Q: What is the target, and where does the binder sit?

A: It is a LytTr DNA-binding domain-containing protein from Bacteroidota, possibly just one domain of it. The site spans strands and loops with exposed hydrophobic side chains, bordered by polar and charged ones.

Q: Here is the target: MIFKSEGFSRKLLLKDILYFESIGNDIKVALQNEFIMVPKISISELASHLQHKGFLRIHRSFIINQNQVAAISNHEALIGKISIPVGRSFREAFDHFARQFSAKRLF

And the starting design, a 75-residue minibinder: MSSRKRRREEDEEDDELYRRYLRRELRGNPGALRLFEKTPYFRKVKNGDFESLNLSPRQRKRAEALYEVIQELEQ

Modelled complex:
């Protein structure tokens, strides 16, 4: 996926993205060791582009990479060393993911 | 309980969870604060300049939370 950042078009592999955060009118793209700021895209528009690509919106300001989740609780998803909060309006979607996450862990 | 009172309590919980995220993010990645200082949003928030950002009330609360956490960590 191609993102415009700091005057460059940058190609990012979806597997390398940890999560997205909406900050003002911009998007923070969280990678393993750095962050990229992408101007002028809404989180709703981004979620639409990421539909069926292994990403889940769990908060009005956060989209997570489901394949990067290390642990979950009722209120948070752990990705790397960072816990991402689950918004109340997104609880149902998160619970659906959480059931699938738990079922895969113990075959 | 009225739905307005219940919604306000839920909004306060969301705000507290967001502040908890900010503390973990900024403490857990010390370079993140310096990286974001180069963006207009982050610079304006760090300097307390919220008016030029044209924020909604909800966006304003989040910007204020970020400002407060930054001040916390820089002391």
């Amino acid at each position: 996926m191609i993102f415009k950042s700091e005057g460059f078009s940058r190609k990012l592999l979806l597997k390398d993205i940890l999560y997205f955060e909406s900050i003002g009118n911009d998007i923070k793209v969280a990678l393993q060791n750095e962050f990229i700021m992408v101007p002028k895209i809404s989180i709703s528009e981004l979620a639409s582009h990421l539909q069926h690509k292994g990403f889940l919106r769990i908060h009005r300001s956060f989209i997570i990479n489901q394949n990067q989740v290390a642990a979950i609780s009722n209120h948070e998803a752990l990705i790397g060393k960072i816990s991402i909060p689950v918004g109340r309006s997104f609880r149902e979607a998160f619970d659906h993911f959480a059931r699938q996450f738990s079922a895969k862990r113990l075959f | 309980m009225s739905s307005r009172k219940r919604r306000r309590e839920e909004d306060e919980e969301d705000d507290e969870l967001y502040r908890r995220y900010l503390r973990r993010e900024l403490r857990g990645n010390p370079g993140a604060l310096r990286l974001f200082e180069k963006t207009p949003y982050f610079r304006k928030v760090k300097n307390g300049d919220f008016e030029s950002l044209n924020l909604s009330p909800r966006q304003r609360k989040r910007a204020e939370a970020l400002y407060e956490v930054i001040q916390e960590l820089e002391q």

How do they meet?

A: Everything said here about binding comes from computed structures, not measurements. The binder's helix 1 runs from target Arg88 across a patch around Phe62, Ile84 and Pro85. Helix 2 lies against target Phe35, and helix 4 approaches target Arg60. Each round mutates the template, meaning the best design so far.

Q: What does aspartate 14 to tryptophan do in helix 1?

A: It is expected to hurt. Asp14 forms salt bridges with target Arg60 and Arg88, whereas the mutant cannot be placed reliably. A bulky, neutral ring probably suits this positive patch poorly.

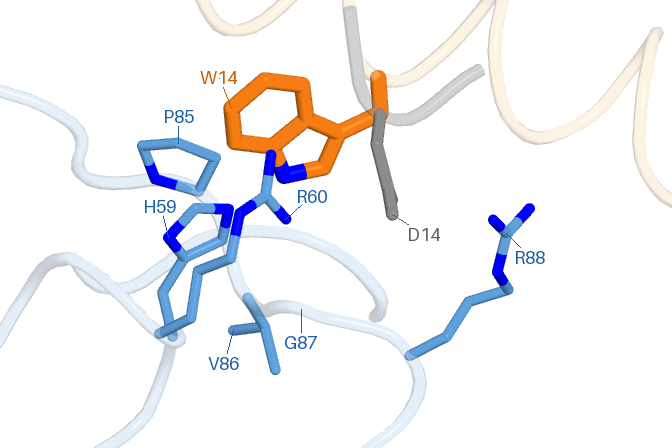
Aspartate 14 to tryptophan, with the old side chain gray, the new one orange, and target residues including Arg60 and Arg88 blue. Each close-up shows one of several predicted models, with close polar atoms joined by dashes; only those that persist from model to model count as bonds in the text.

Q: And leucine 17 to phenylalanine, along the same helix?

A: The prediction is essentially unchanged, so the template stays. Leu17 only grazes target Pro85 and Val86, while the ring rests against Phe62, Ile84 and Pro85. Binder Tyr18 and Tyr21 lose packing on that same patch, so the changes may cancel.

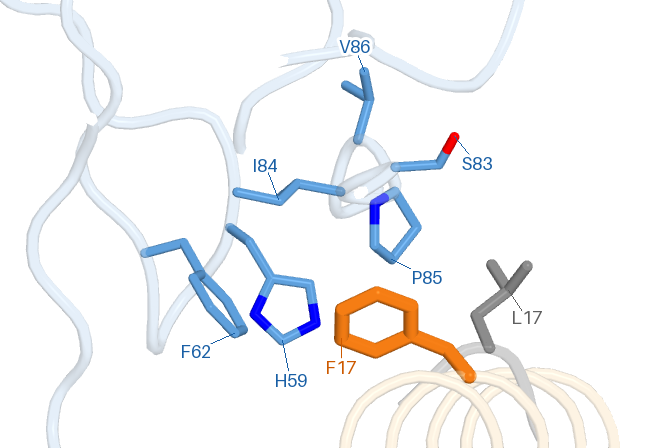
Leucine 17 to phenylalanine, with target Phe62, Ile84 and Pro85.

Q: What about aspartate 14 to asparagine?

A: A predicted loss. Asparagine is similar in size but cannot form salt bridges with the target arginines, and the binder's placement becomes uncertain. Together with the tryptophan result, this suggests that the negative charge matters.

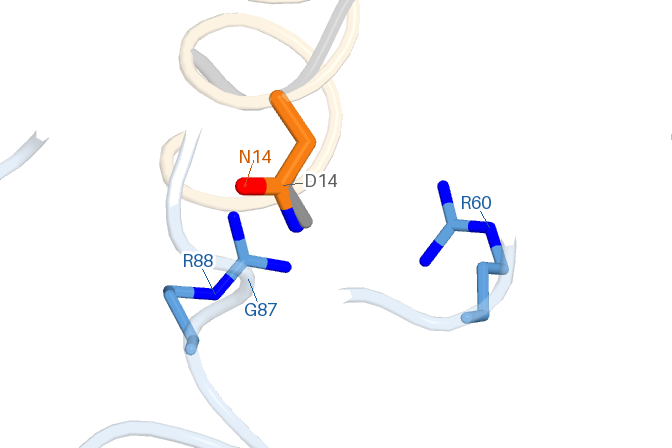
Aspartate 14 to asparagine, laid onto the template's pose, with target Arg60 and Arg88.

Q: How does tyrosine 21 to valine fare, also in helix 1?

A: This mutation is expected to hurt. Tyr21 hydrogen-bonds to target Tyr19, Glu21 and Lys28 while nestling against Phe62, Ile82, Ile84 and Pro85. With valine, no dependable arrangement emerges, presumably because it has neither the ring's reach nor the hydroxyl.

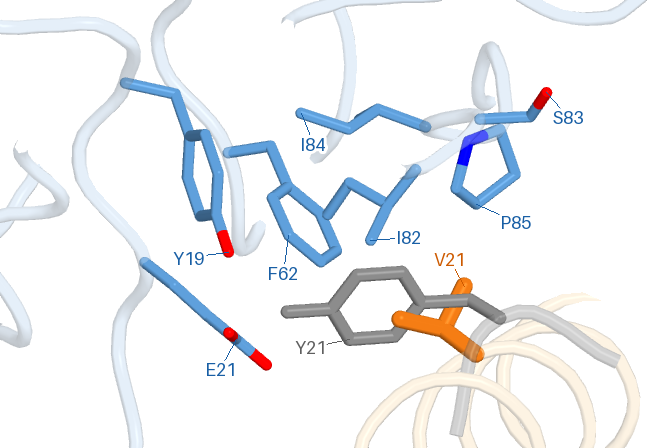
Tyrosine 21 to valine, with target Tyr19, Glu21, Phe62 and Ile84.

Q: In helix 4, what comes of glutamine 59 to lysine?

A: A predicted gain, and it becomes the template. Gln59 hardly reaches target Gly24 and Asn25; lysine lies against Gly24 and hydrogen-bonds to its backbone and to Asn25. The longer side chain may secure this loop. Binder Leu55 also meets target Gly24, and binder Arg62 bonds to target Ser61, though binder Asn29 and Thr39 lose packing.

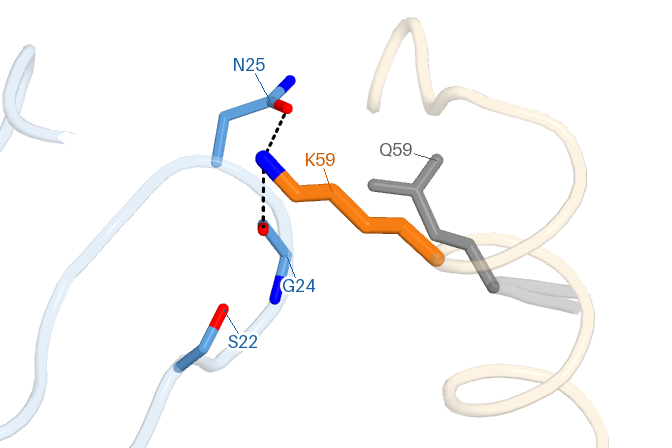
Glutamine 59 to lysine, with target Gly24 and Asn25.

Q: What about leucine 17 to lysine?

A: That is expected to hurt. Leucine's light contact with target Pro85 and Val86 gives way to a complex with no trustworthy orientation. A charge may be unwelcome beside these nonpolar residues.

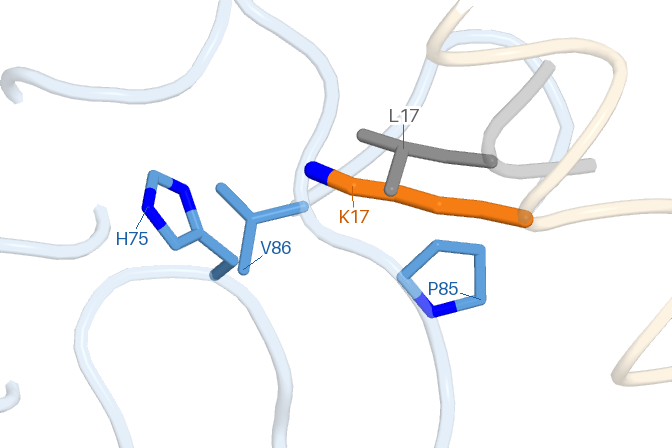
Leucine 17 to lysine, with target His75, Pro85 and Val86.

Q: And leucine 17 to tyrosine?

A: The result is a predicted loss. Tyrosine settles against target His75 and Glu76 instead of the patch around Pro85. Since phenylalanine is tolerated, the position seems to prefer a wholly nonpolar side chain.

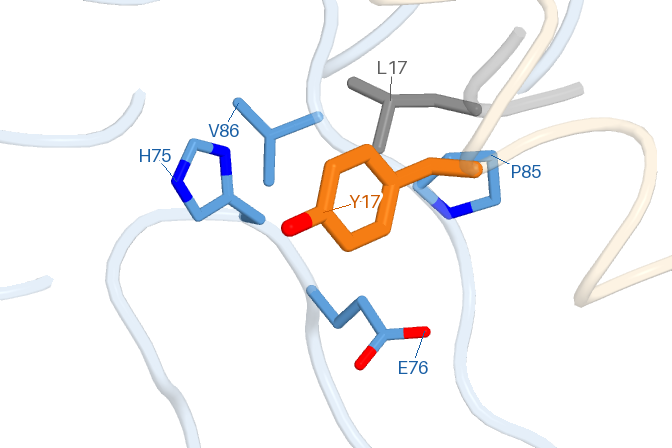
Leucine 17 to tyrosine, with target His75, Glu76 and Pro85.

Q: What happens with glutamate 10 to aspartate in helix 1, plus leucine 55 to lysine in the loop before helix 4?

A: Together they are expected to hurt. Asp10 keeps the packing against target Arg88 and adds a salt bridge, while Lys55 gives up leucine's contact with target Gly24. That lost contact could be responsible, but this round cannot separate the mutations.

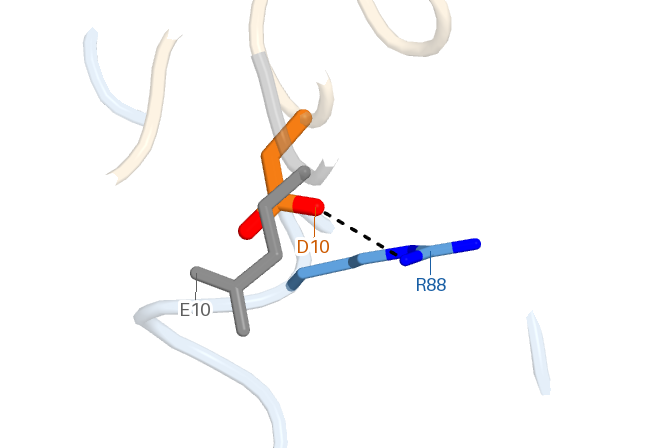
Glutamate 10 to aspartate, with target Arg88.

Q: In helix 2, how does leucine 35 to glutamine do?

A: It is expected to help, and is carried forward. Leucine lies against target Glu34 and Phe35. Glutamine still rests on Phe35 and also hydrogen-bonds to its backbone, so the amide probably satisfies an exposed polar group on that strand, which leucine cannot do.

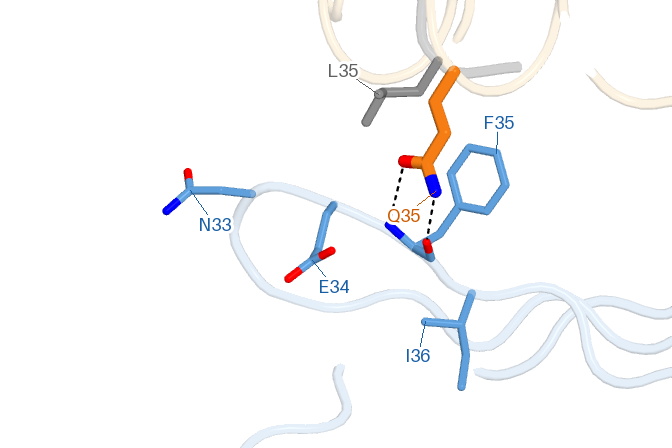
Leucine 35 to glutamine, with target Glu34 and Phe35.

Q: What about leucine 53 to histidine, in the loop before helix 4?

A: This round gives a predicted loss. The backbone of Leu53 hydrogen-bonds to target Asn25, which histidine only brushes. Binder Asn54 loses its backbone bond to Asn25 too, and binder Leu55 leaves target Gly24. Leucine may hold the loop in a useful shape.

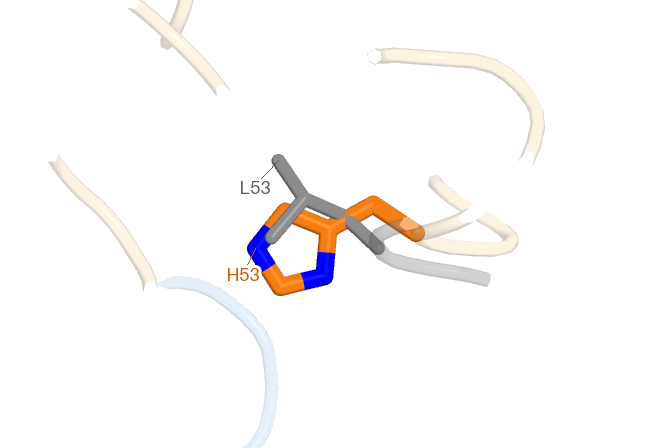
Leucine 53 to histidine, with no target residue near enough to draw.

Q: And alanine 32 to threonine, in helix 2?

A: A predicted gain, which joins the template. Alanine scarcely meets target Phe35, whereas threonine packs against target Glu34, and binder Thr39 now reaches Phe35. The larger side chain plausibly fills a gap along this strand.

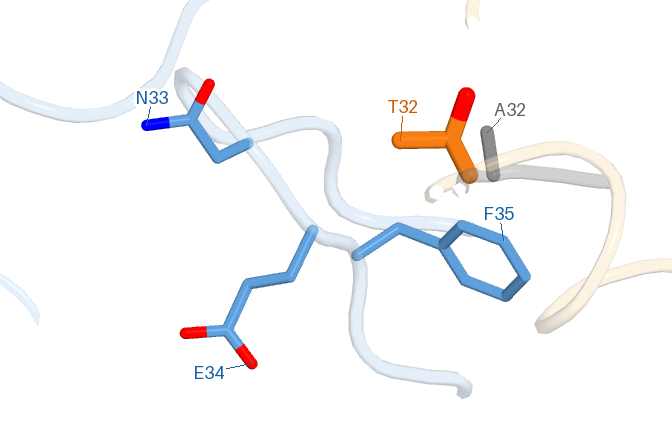
Alanine 32 to threonine, with target Glu34 and Phe35.

Q: What follows from arginine 58 to lysine with arginine 62 to glutamine, both in helix 4?

A: No real change is predicted, and neither is kept. Lys58 still puts positive charge against target Arg60. Gln62 removes a like charge there and preserves the hydrogen bond to target Ser61. Any relief may be offset by binder Arg20 losing its salt bridge to target Glu76.

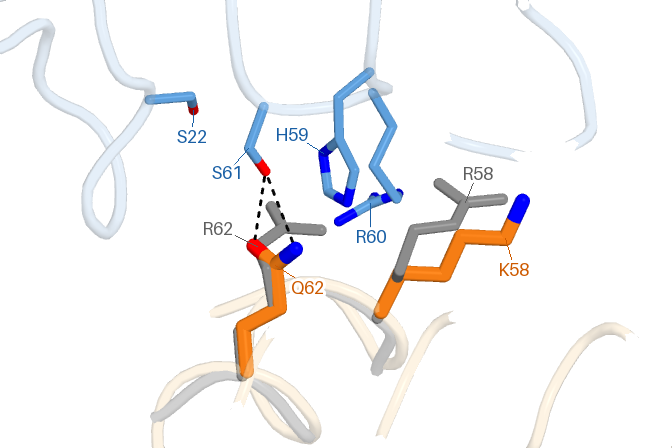
Arginine 58 to lysine and arginine 62 to glutamine, with target Arg60 and Ser61.

Q: How about arginine 20 to valine, in helix 1?

A: Valine is expected to hurt. Arg20 pairs with target Glu76, while the short, uncharged replacement finds no lasting partner. That suggests the salt bridge is worth keeping.

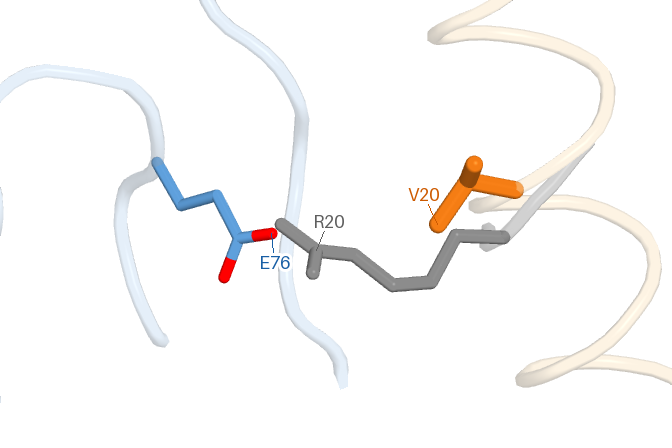
Arginine 20 to valine, with target Glu76.

Q: What of glutamate 13 to aspartate in helix 1, with phenylalanine 36 to tyrosine in helix 2?

A: The pair is predicted to be about neutral, so the template stands. The shorter Asp13 loses glutamate's hydrogen bond to target His75 and salt bridge to Arg88. Tyr36 stays on target Phe35 and trades Ile23 for packing and a hydrogen bond with Lys28. These effects may balance, though neither mutation is seen alone.

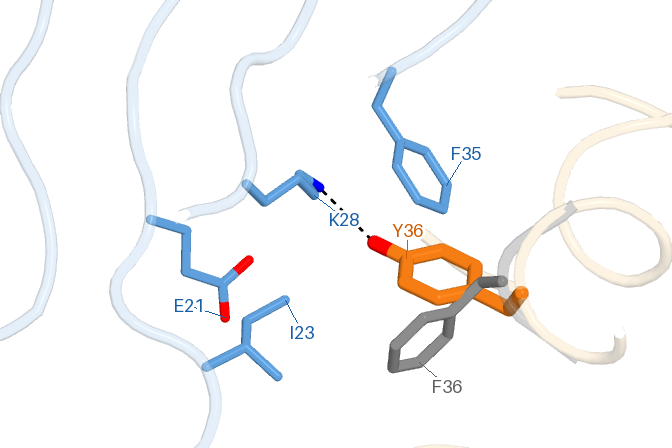
Phenylalanine 36 to tyrosine, with target Ile23, Lys28 and Phe35.

Q: And leucine 55 to threonine?

A: It brings a predicted loss. Both side chains touch target Gly24, but binder Leu53 and Lys59 lose their hydrogen bonds to target Asn25, even as Lys59 gains one to the Gly24 backbone. Leucine may support the local geometry better than a polar residue does.

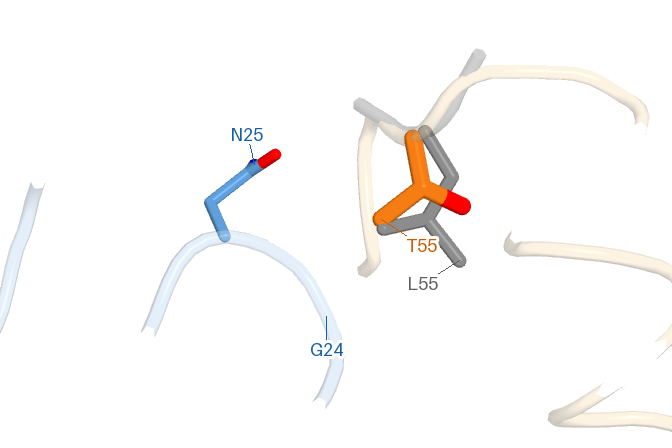
Leucine 55 to threonine, with target Gly24 and Asn25.

Q: What about arginine 24 to asparagine in helix 1, with asparagine 29 to leucine in the following loop?

A: The combination is expected to help, and both enter the template. Asn24 gives up arginine's salt bridge to target Glu76 and hydrogen bond to Ser83. Leu29 packs against target Lys81 and Ile82, where asparagine has no persistent contact. The new hydrophobic packing may outweigh the lost polar contacts, but neither mutation can be credited alone.

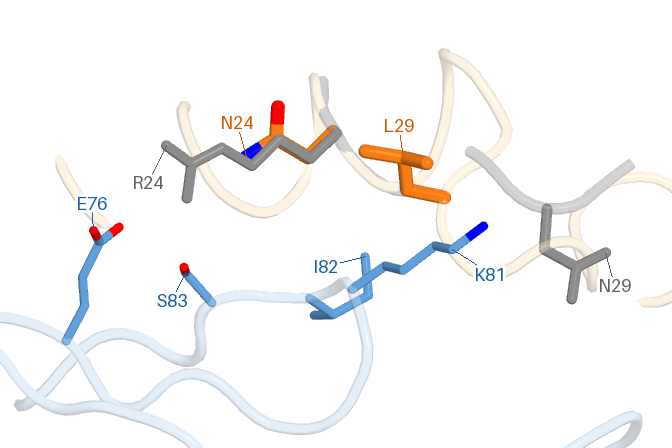
Arginine 24 to asparagine and asparagine 29 to leucine, with target Glu76, Lys81, Ile82 and Ser83.

Q: Which design is best overall?

A: The one carrying Asn24, Leu29, Thr32, Gln35 and Lys59. It is predicted to be far better than the start, with a confidently modelled interface.

Its sequence is: MSSRKRRREEDEEDDELYRRYLRNELRGLPGTLRQFEKTPYFRKVKNGDFESLNLSPRKRKRAEALYEVIQELEQ

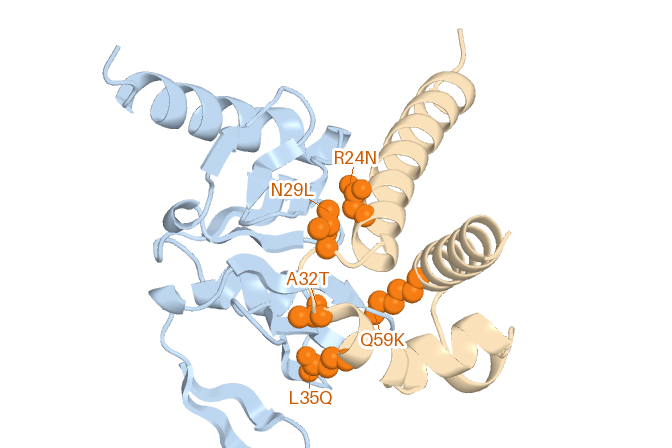
The whole final complex, target pale blue and binder pale orange, with side chains that differ from the start as orange spheres.

Q: So what does this target want from a binder?

A: The predictions favor a tyrosine at binder position 21, its ring on the target's Phe62, Ile82, Ile84 and Pro85 patch, with hydrogen bonds to Tyr19 and Glu21. Around it they favor complementary charges: binder Asp14 near target Arg88, and binder Arg20 opposite target Glu76.

Along the target's Glu34 and Phe35 strand, they favor threonine at binder position 32 for packing, and glutamine at 35 to bond with the backbone. At the target's Gly24 and Asn25 loop, they favor a long hydrogen-bond donor, binder Lys59, with leucines kept at 53 and 55. Binder Leu29 against target Ile82 is favored too, at least alongside binder Asn24.

They weigh against removing the binder's charge at 14 or 20, shrinking Tyr21, or placing polar groups at 17, 53 or 55. Extra contacts alone are not enough: a larger side chain that takes over its neighbors' packing may bring no predicted gain.